# Mutating a minibinder against putative xanthine dehydrogenase subunit A

The target is putative xanthine dehydrogenase subunit A from Bacillota.

Target sequence: MDDRMVQAVYDVQQSGAQAALVSIIATRGSTPRKAGAQMLVYRDGRVIGTIGGGCAEAEVRVQALTALDDNRCFTYRVLMTGETAANEGMACGGMMEVFVQVV

Starting binder sequence: DKHEKGIDFLSKKYGASKEFLKEILDEAKSEEAKGLILLLIMNFVPAKKKQLIEHAEYWEKLLGLALKSKKVAERLVNYMIKVVERNQ

The two are predicted to dock like this:
Amino acid sequence: MDDRMVQAVYDVQQSGAQAALVSIIATRGSTPRKAGAQMLVYRDGRVIGTIGGGCAEAEVRVQALTALDDNRCFTYRVLMTGETAANEGMACGGMMEVFVQVV
Amino acid sequence: DKHEKGIDFLSKKYGASKEFLKEILDEAKSEEAKGLILLLIMNFVPAKKKQLIEHAEYWEKLLGLALKSKKVAERLVNYMIKVVERNQ
Repeated sequence: MDDRMVQAVYDVQQSGAQAALVSIIATRGSTPRKAGAQMLVYRDGRVIGTIGGGCAEAEVRVQALTALDDNRCFTYRVLMTGETAANEGMACGGMMEVFVQVV
Repeated sequence: DKHEKGIDFLSKKYGASKEFLKEILDEAKSEEAKGLILLLIMNFVPAKKKQLIEHAEYWEKLLGLALKSKKVAERLVNYMIKVVERNQ
């Protein structure tokens, strides 16, 4: 929920805690969430929000922790069919591009 | 206003104009979009300013999802870059 996410980011900035914000900036094909969806990933691994769950979200969570380690922001492209490479999902699979930034 | 706290924070800590921020929030596509806009601004202003400038296009794209026009999103990004520059 947007209000909870806003409060969480505010709390991080007030407290000096470390977290990265992930935002979907584009999608192609079938994806569980659309552009504008967000999640906040804390250094300890806690997450608020979601960009769709599954292996793709787990992959992006790793990238968010990398952003904290490197103190960088960047874009990242992830396929929604990573676990089903043998599946025909390449033609029907989804892709999302996310923006990862340190809060 | 439920967003007044965030506006006050940005104004007090980074010197952002409350009046300008309120004008921008009035251009939100919906009440839910106001929260997204505020969240993006709050995450835009902190350190790493040169990387944020380098990625201004993506910020404009994200803000454009929440604002009534891309032009307003561009105005906001340009304004916040100035705020960031003043605080470095």

All structures and effects on binding are computed predictions, and none has been checked by experiment.

## P46K

Lysine replaces P46 in binder helix 3. The starting design cannot be placed reliably on the target, so the proline's contacts are unknown. P46K appears inconsequential for predicted binding. Removing a proline can steady a helix, but placement stays uncertain, and the start remains the working design.

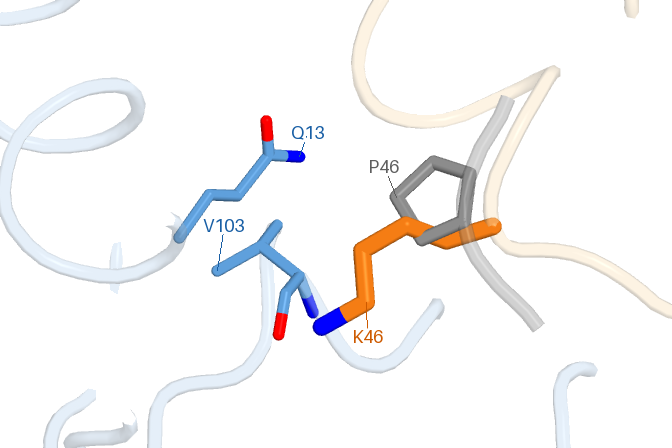
P46K near target Q13 and V103, with the old side chain gray, the new one orange and target residues blue. Each close-up shows one of several predicted models, with close polar atoms joined by dashes; the text follows the consensus of the predictions, so the two can differ.

## F9M/L39D

F9 in binder helix 1 becomes methionine, and L39 in helix 3 becomes aspartate; neither has known contacts yet. When the pair enters the working design, predicted binding declines. No reliable structure explains why, though a charge replacing leucine would be costly to bury. Both mutations are dropped.

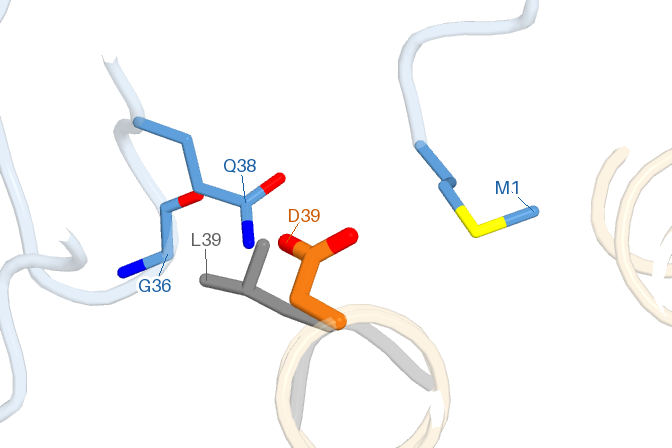
L39D near target M1, G36 and Q38, with the old binder laid onto the new pose.

## K5M

Methionine removes the charge of K5, a helix 1 residue whose partners are unresolved. With K5M, modeled binding comes out about equal to that of the working design. The binder still has no settled position, and lysine stays.

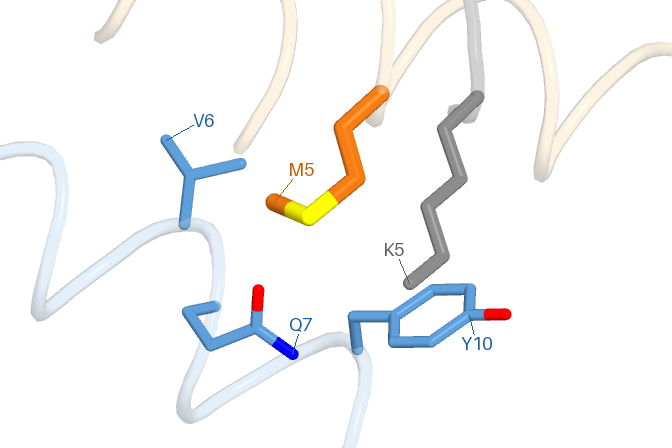
K5M beside target V6, Q7 and Y10.

## K2I

Near the start of helix 1, K2, also without assignable contacts, becomes isoleucine. Predicted binding under K2I is improved. The complex is now well defined, with binder I2 resting against D3, V6 and Q7 of the target's helix. A compact nonpolar side chain probably covers that valine better than a flexible, charged one. K2I joins the working design.

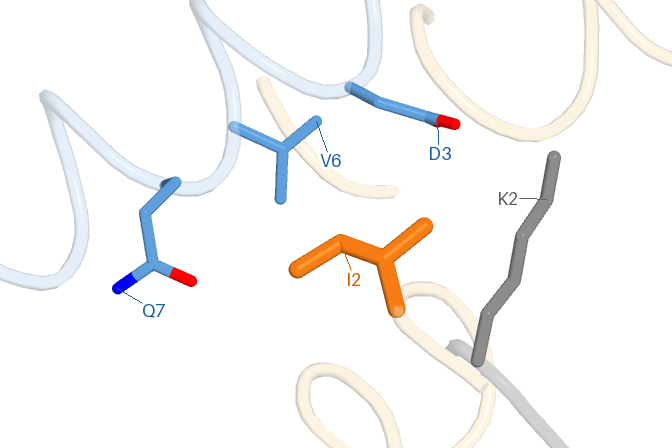
K2I beside target D3, V6 and Q7.

## G35S/Y58F

G35 in helix 3, which grazes target D2 and V6, becomes serine. Y58 in helix 4, lying against target I25, T75 and F99, loses its hydroxyl. The prediction for G35S/Y58F: worse. Placement becomes uncertain again. Serine may crowd a close approach, or the hydroxyl may matter, but the pair cannot separate these ideas. Neither is kept.

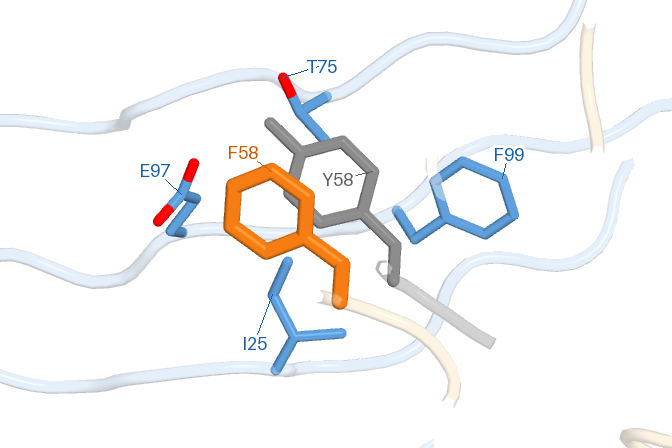
Y58F among target I25, T75, E97 and F99.

## F9L/L39F

Binder F9, against target Y10 and Q13, shrinks to leucine, while binder L39, nestled among target M5, V6, V9, L21 and Q38, grows to phenylalanine. F9L/L39F appears strongly detrimental to predicted binding. The complex loses its definition, plausibly because a rigid ring cannot fit the space that leucine fills, although F9L may contribute. The variant is discarded.

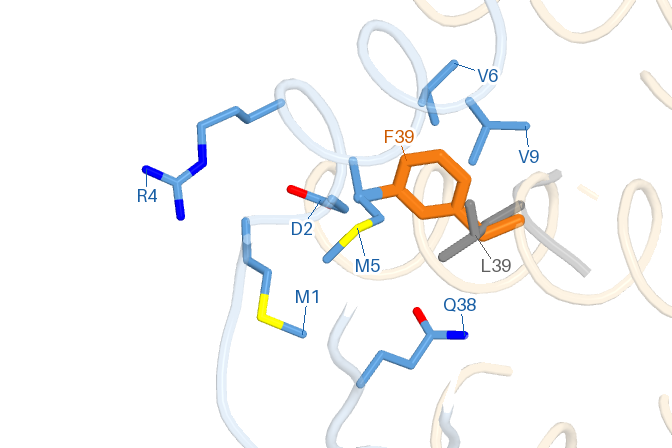
L39F with target residues including M5, V6, V9 and Q38.

## I2Y

Tyrosine replaces binder I2, which touches target D3, V6 and Q7. When I2Y is introduced, computed binding declines, and no dependable arrangement remains. Being uncharged is evidently insufficient here, and the site seems to prefer a compact aliphatic shape to a long ring. Isoleucine stays.

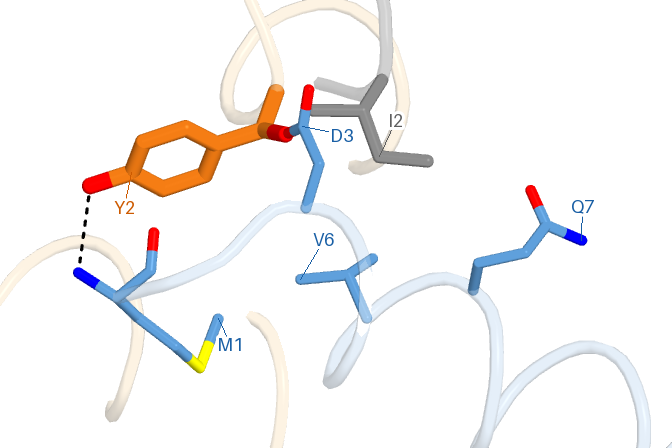
I2Y beside target M1, D3, V6 and Q7.

## I2Q/M42V

The same isoleucine becomes glutamine, and M42 in helix 3 becomes valine. The methionine lies along target V6, V9 and Y10, and its backbone hydrogen-bonds to target Q13. With I2Q/M42V, predicted binding comes out weaker than for the working design. New contacts cannot be assigned. Both changes could reduce nonpolar coverage of the target's helix, one by adding polarity and the other by shortening reach. Both are dropped.

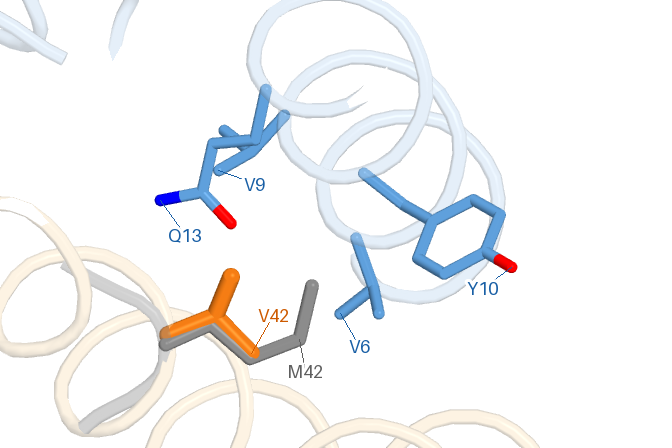
M42V near target V6, V9, Y10 and Q13, with the variant laid onto the earlier design's pose.

## E32D

E32 in helix 3, which only brushes target D2, is shortened to aspartate. Modeled binding under E32D is preserved. The aspartate makes no lasting target contact, suggesting a peripheral position where length matters little. The working design keeps glutamate.

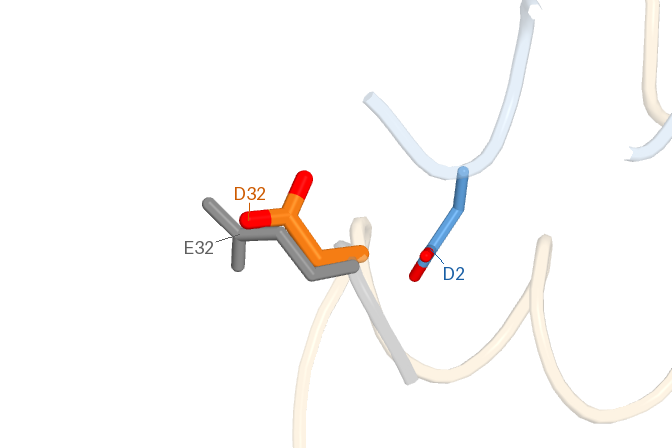
E32D near target D2.

## H55N/Y58T

Two helix 4 residues shrink: H55, against target C73 and F99, becomes asparagine, and Y58, against target I25, T75 and F99, becomes threonine. The prediction for H55N/Y58T: better. Asparagine retains only target F99, while threonine retains I25 and F99. The lost contacts do not explain a gain, though less bulk may let the helix settle more comfortably on the target's strands. Both mutations are carried forward.

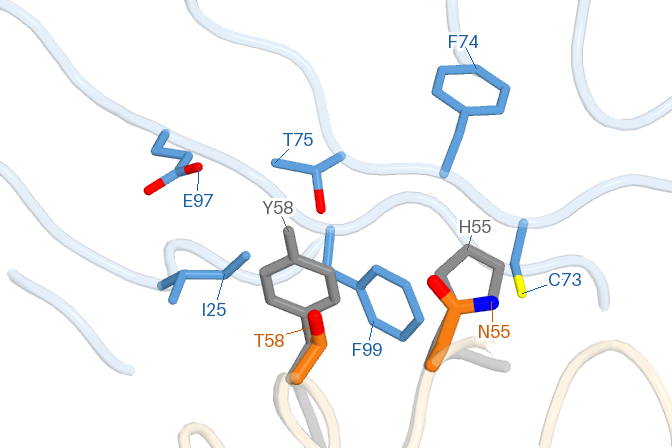
Y58T and H55N with target I25, C73, F74, T75, E97 and F99.

## N55H

Binder N55, touching target F99, returns to histidine. N55H appears beneficial to predicted binding. The ring contacts target C73 and F99 and hydrogen-bonds to the C73 backbone, a combination that probably accounts for the gain. Histidine is kept. The working design now differs from the K2I variant only by Y58T, so threonine earns the credit for the preceding improvement.

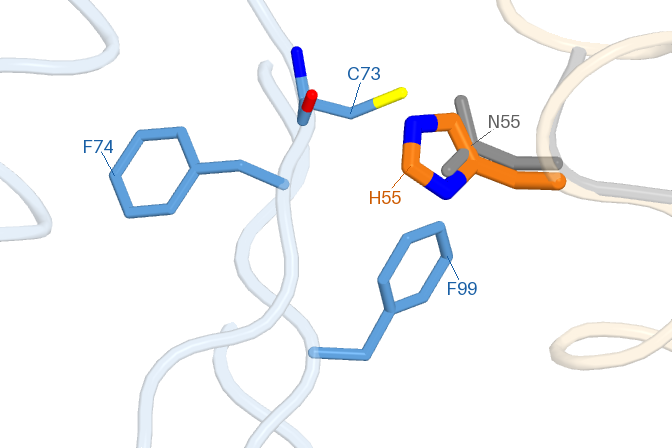
N55H beside target C73, F74 and F99.

## F9H

Histidine replaces binder F9, which leans on target Y10 and Q13. When F9H enters the working design, predicted binding holds steady. Histidine still meets Y10 and hydrogen-bonds to Q13, perhaps trading nonpolar contact for a polar interaction of similar worth. Phenylalanine remains.

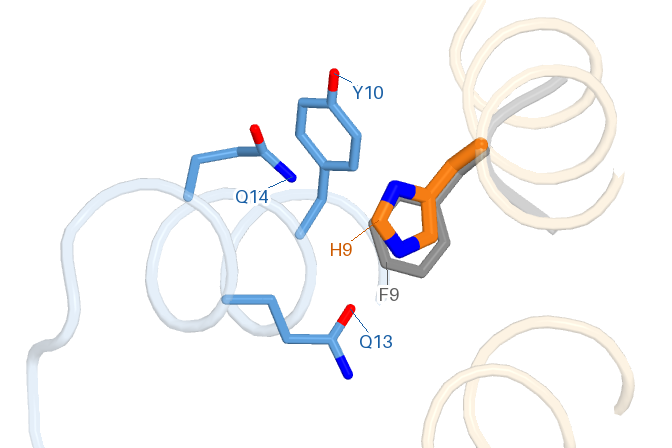
F9H beside target Y10, Q13 and Q14.

## K5T/T58W

Binder K5, which hydrogen-bonds to target Q7 and lies against Y10, becomes threonine. Binder T58, against target I25 and F99, becomes tryptophan. With K5T/T58W, modeled binding comes out far weaker, and the binder has no trustworthy placement. Crowding by tryptophan would fit threonine's advantage over tyrosine, but losing the lysine's contacts may also hurt. Neither is retained.

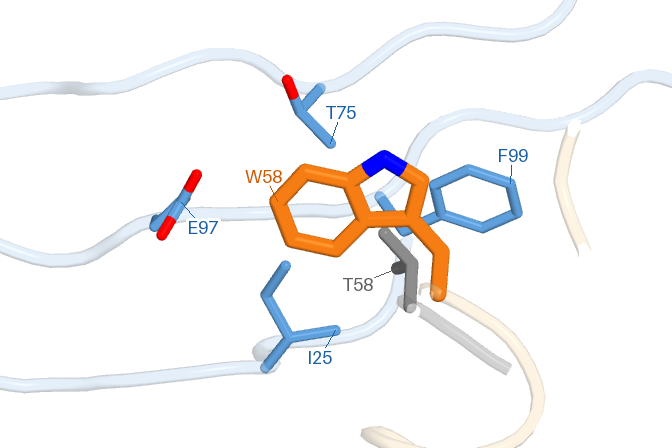
T58W among target I25, T75, E97 and F99.

## K48L/T58V

Binder loop residue K48, which touches target V102 and hydrogen-bonds to its backbone, becomes leucine. Binder T58, on target I25 and F99, becomes the similarly shaped valine. Predicted binding under K48L/T58V is impaired. Valine keeps both of threonine's partners, whereas leucine has no persistent contact. That points toward the loop mutation, without excluding a role for threonine's hydroxyl. The working design is unchanged.

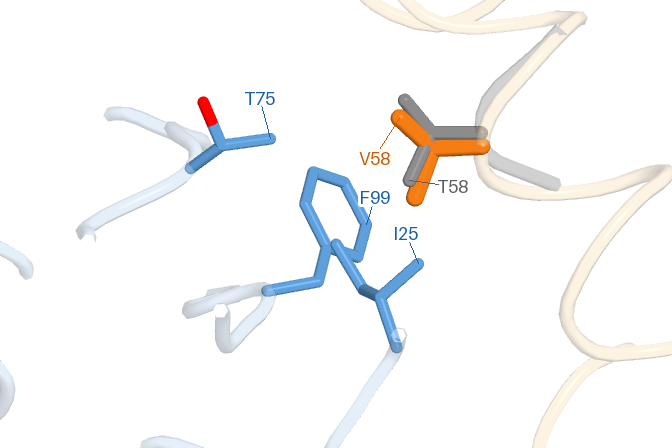
T58V beside target I25, T75 and F99.

## L40H/K61Y

L40 in helix 3, lightly touching target S23, Q38 and Q101, becomes histidine. K61 in helix 4, against target I25, becomes tyrosine. The prediction for L40H/K61Y: far worse. The complex is too uncertain to show a cause. Histidine might disturb the binder's own packing, or tyrosine might crowd the target's strand. Both are rejected.

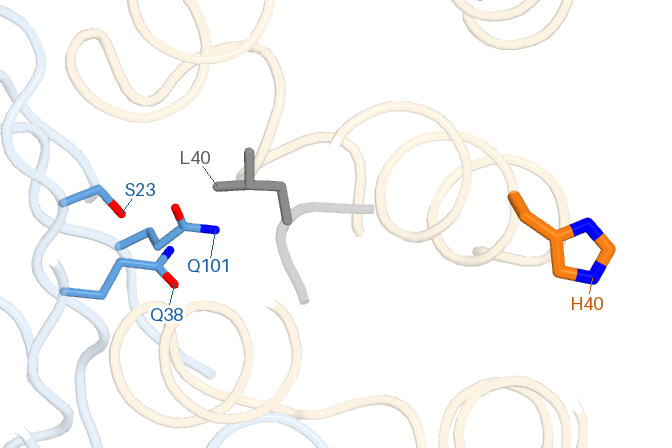
L40H near target S23, Q38 and Q101, with the variant laid onto the earlier design's pose.

## F9N/P46K

Binder F9, on target Y10 and Q13, becomes asparagine, and binder P46, with no stable target contact, becomes lysine. F9N/P46K appears beneficial to predicted binding. Asparagine keeps target Y10 and hydrogen-bonds to Q14, while lysine reaches target Q13 and V103.

Elsewhere, binder I2 gains target Y10, binder M42 gains target V6, and binder H3 hydrogen-bonds to target D3. Binder L36 and L39 leave target Q38, and binder K48 loses its bond to target V102. P46K made no difference in the starting design, so it may help only once the interface is established, or F9N may be responsible. Both are carried forward.

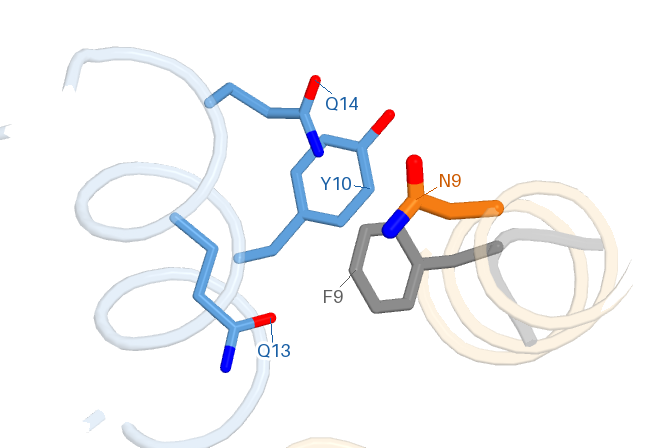
F9N beside target Y10, Q13 and Q14.

## N9F/N43G/F44M

Binder N9, contacting target Y10 and Q14, reverts to phenylalanine. In helix 3, N43, which hydrogen-bonds to target Q13 and touches Q101 and V103, becomes glycine, and F44, lacking a consistent target partner, becomes methionine. When all three are introduced, computed binding improves.

Phenylalanine spans target Y10, Q13 and Q14, glycine just skims target Q101, V102 and V103, and methionine grazes Q101. Binder L36 regains target Q38, while binder L39 and M42 lose target L21 and V6, respectively. Broader ring coverage and relief of crowding at position 43 are both plausible, but no mutation is isolated. All three join the working design.

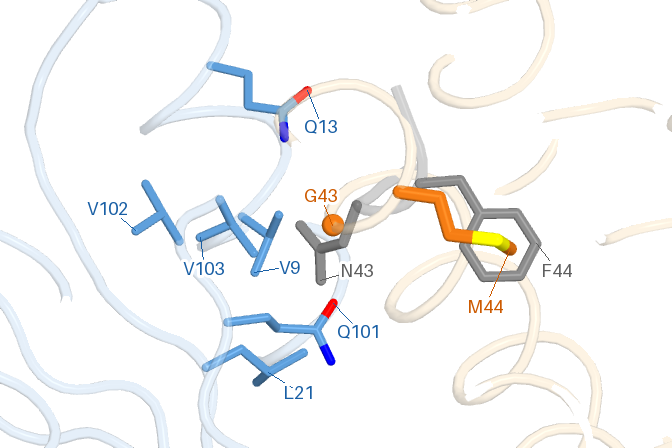
N43G and F44M with target V9, Q13, L21, Q101, V102 and V103.

## L36F/V45F

Two helix 3 residues become phenylalanine: L36, against target Q38, and V45, faintly touching target Q13. With L36F/V45F, predicted binding comes out about equal to that of the working design. Binder F36 adds target G36, while binder F45 finds no steady partner. Binder Y14 gains a hydrogen bond to target Q13, and binder I2 loses target D3. These shifts may cancel, and neither mutation is adopted.

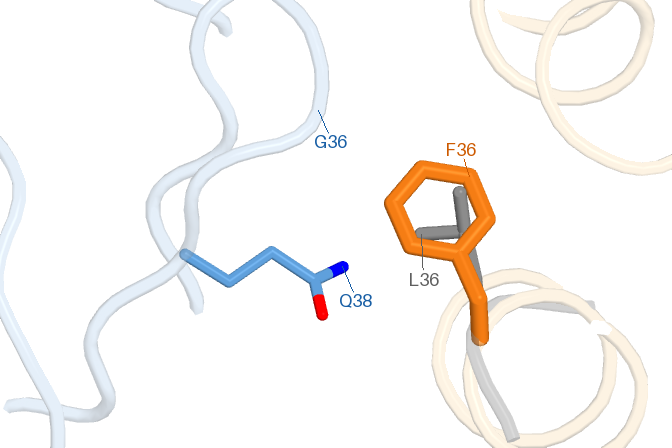
L36F beside target G36 and Q38.

## L65W

L65 in helix 4, resting on target A35, becomes tryptophan. Modeled binding under L65W is impaired. The ring spreads over target I24, I25, A35 and G36. Meanwhile, binder K61 trades its packing against target I25 for a hydrogen bond to that residue's backbone, and binder L36 loses target Q38. The larger residue may win its contacts at the expense of the surrounding fit. Leucine stays.

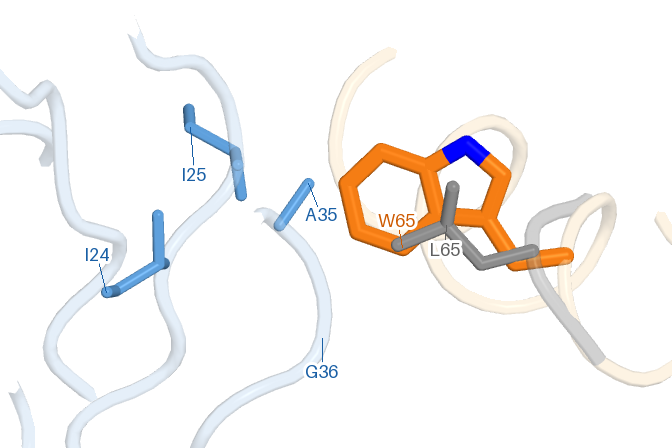
L65W among target I24, I25, A35 and G36.

## The final design and what the target wants

The best design is the N9F/N43G/F44M variant, which differs from the start by K2I/N43G/F44M/P46K/Y58T. It is predicted to bind far better than the start, through a confidently modeled interface.

Final binder sequence: DIHEKGIDFLSKKYGASKEFLKEILDEAKSEEAKGLILLLIMGMVKAKKKQLIEHAETWEKLLGLALKSKKVAERLVNYMIKVVERNQ

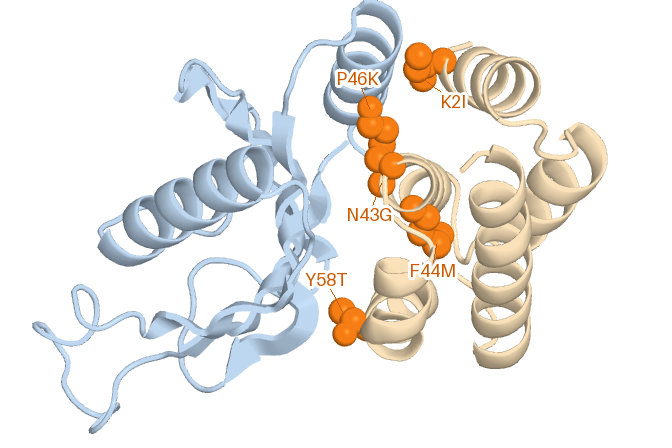
The final complex, with the target pale blue, the binder pale orange and side chains that differ from the start as orange spheres.

Against the target's helix, the predictions favor well-fitted nonpolar side chains: binder I2 over target V6, binder L39 against target M5, V6 and V9, and binder M42 beside target V9 and Q13. Binder position 9 is more permissive, with phenylalanine or histidine serving against target Y10, which binder K5 also touches. Binder K46 bridges target Q13 and V103, though it, G43 and M44 are supported only in combinations.

On the target's strands, the predictions favor histidine at binder position 55, bonding to the target's C73 backbone, and a small threonine at 58, against target I25 and F99. Binder L36, Q51, W59, K61, L62 and L65 complete this surface.

The predictions argue against lysine or tyrosine at binder position 2, asparagine at 55, and tryptophan at 65. With less certainty, because the mutations come in pairs, they also disfavor aspartate or phenylalanine at 39, valine at 42, tryptophan at 58, and L40H/K61Y. Across these variants, a side chain's fit seems to matter more than how much of the target it touches.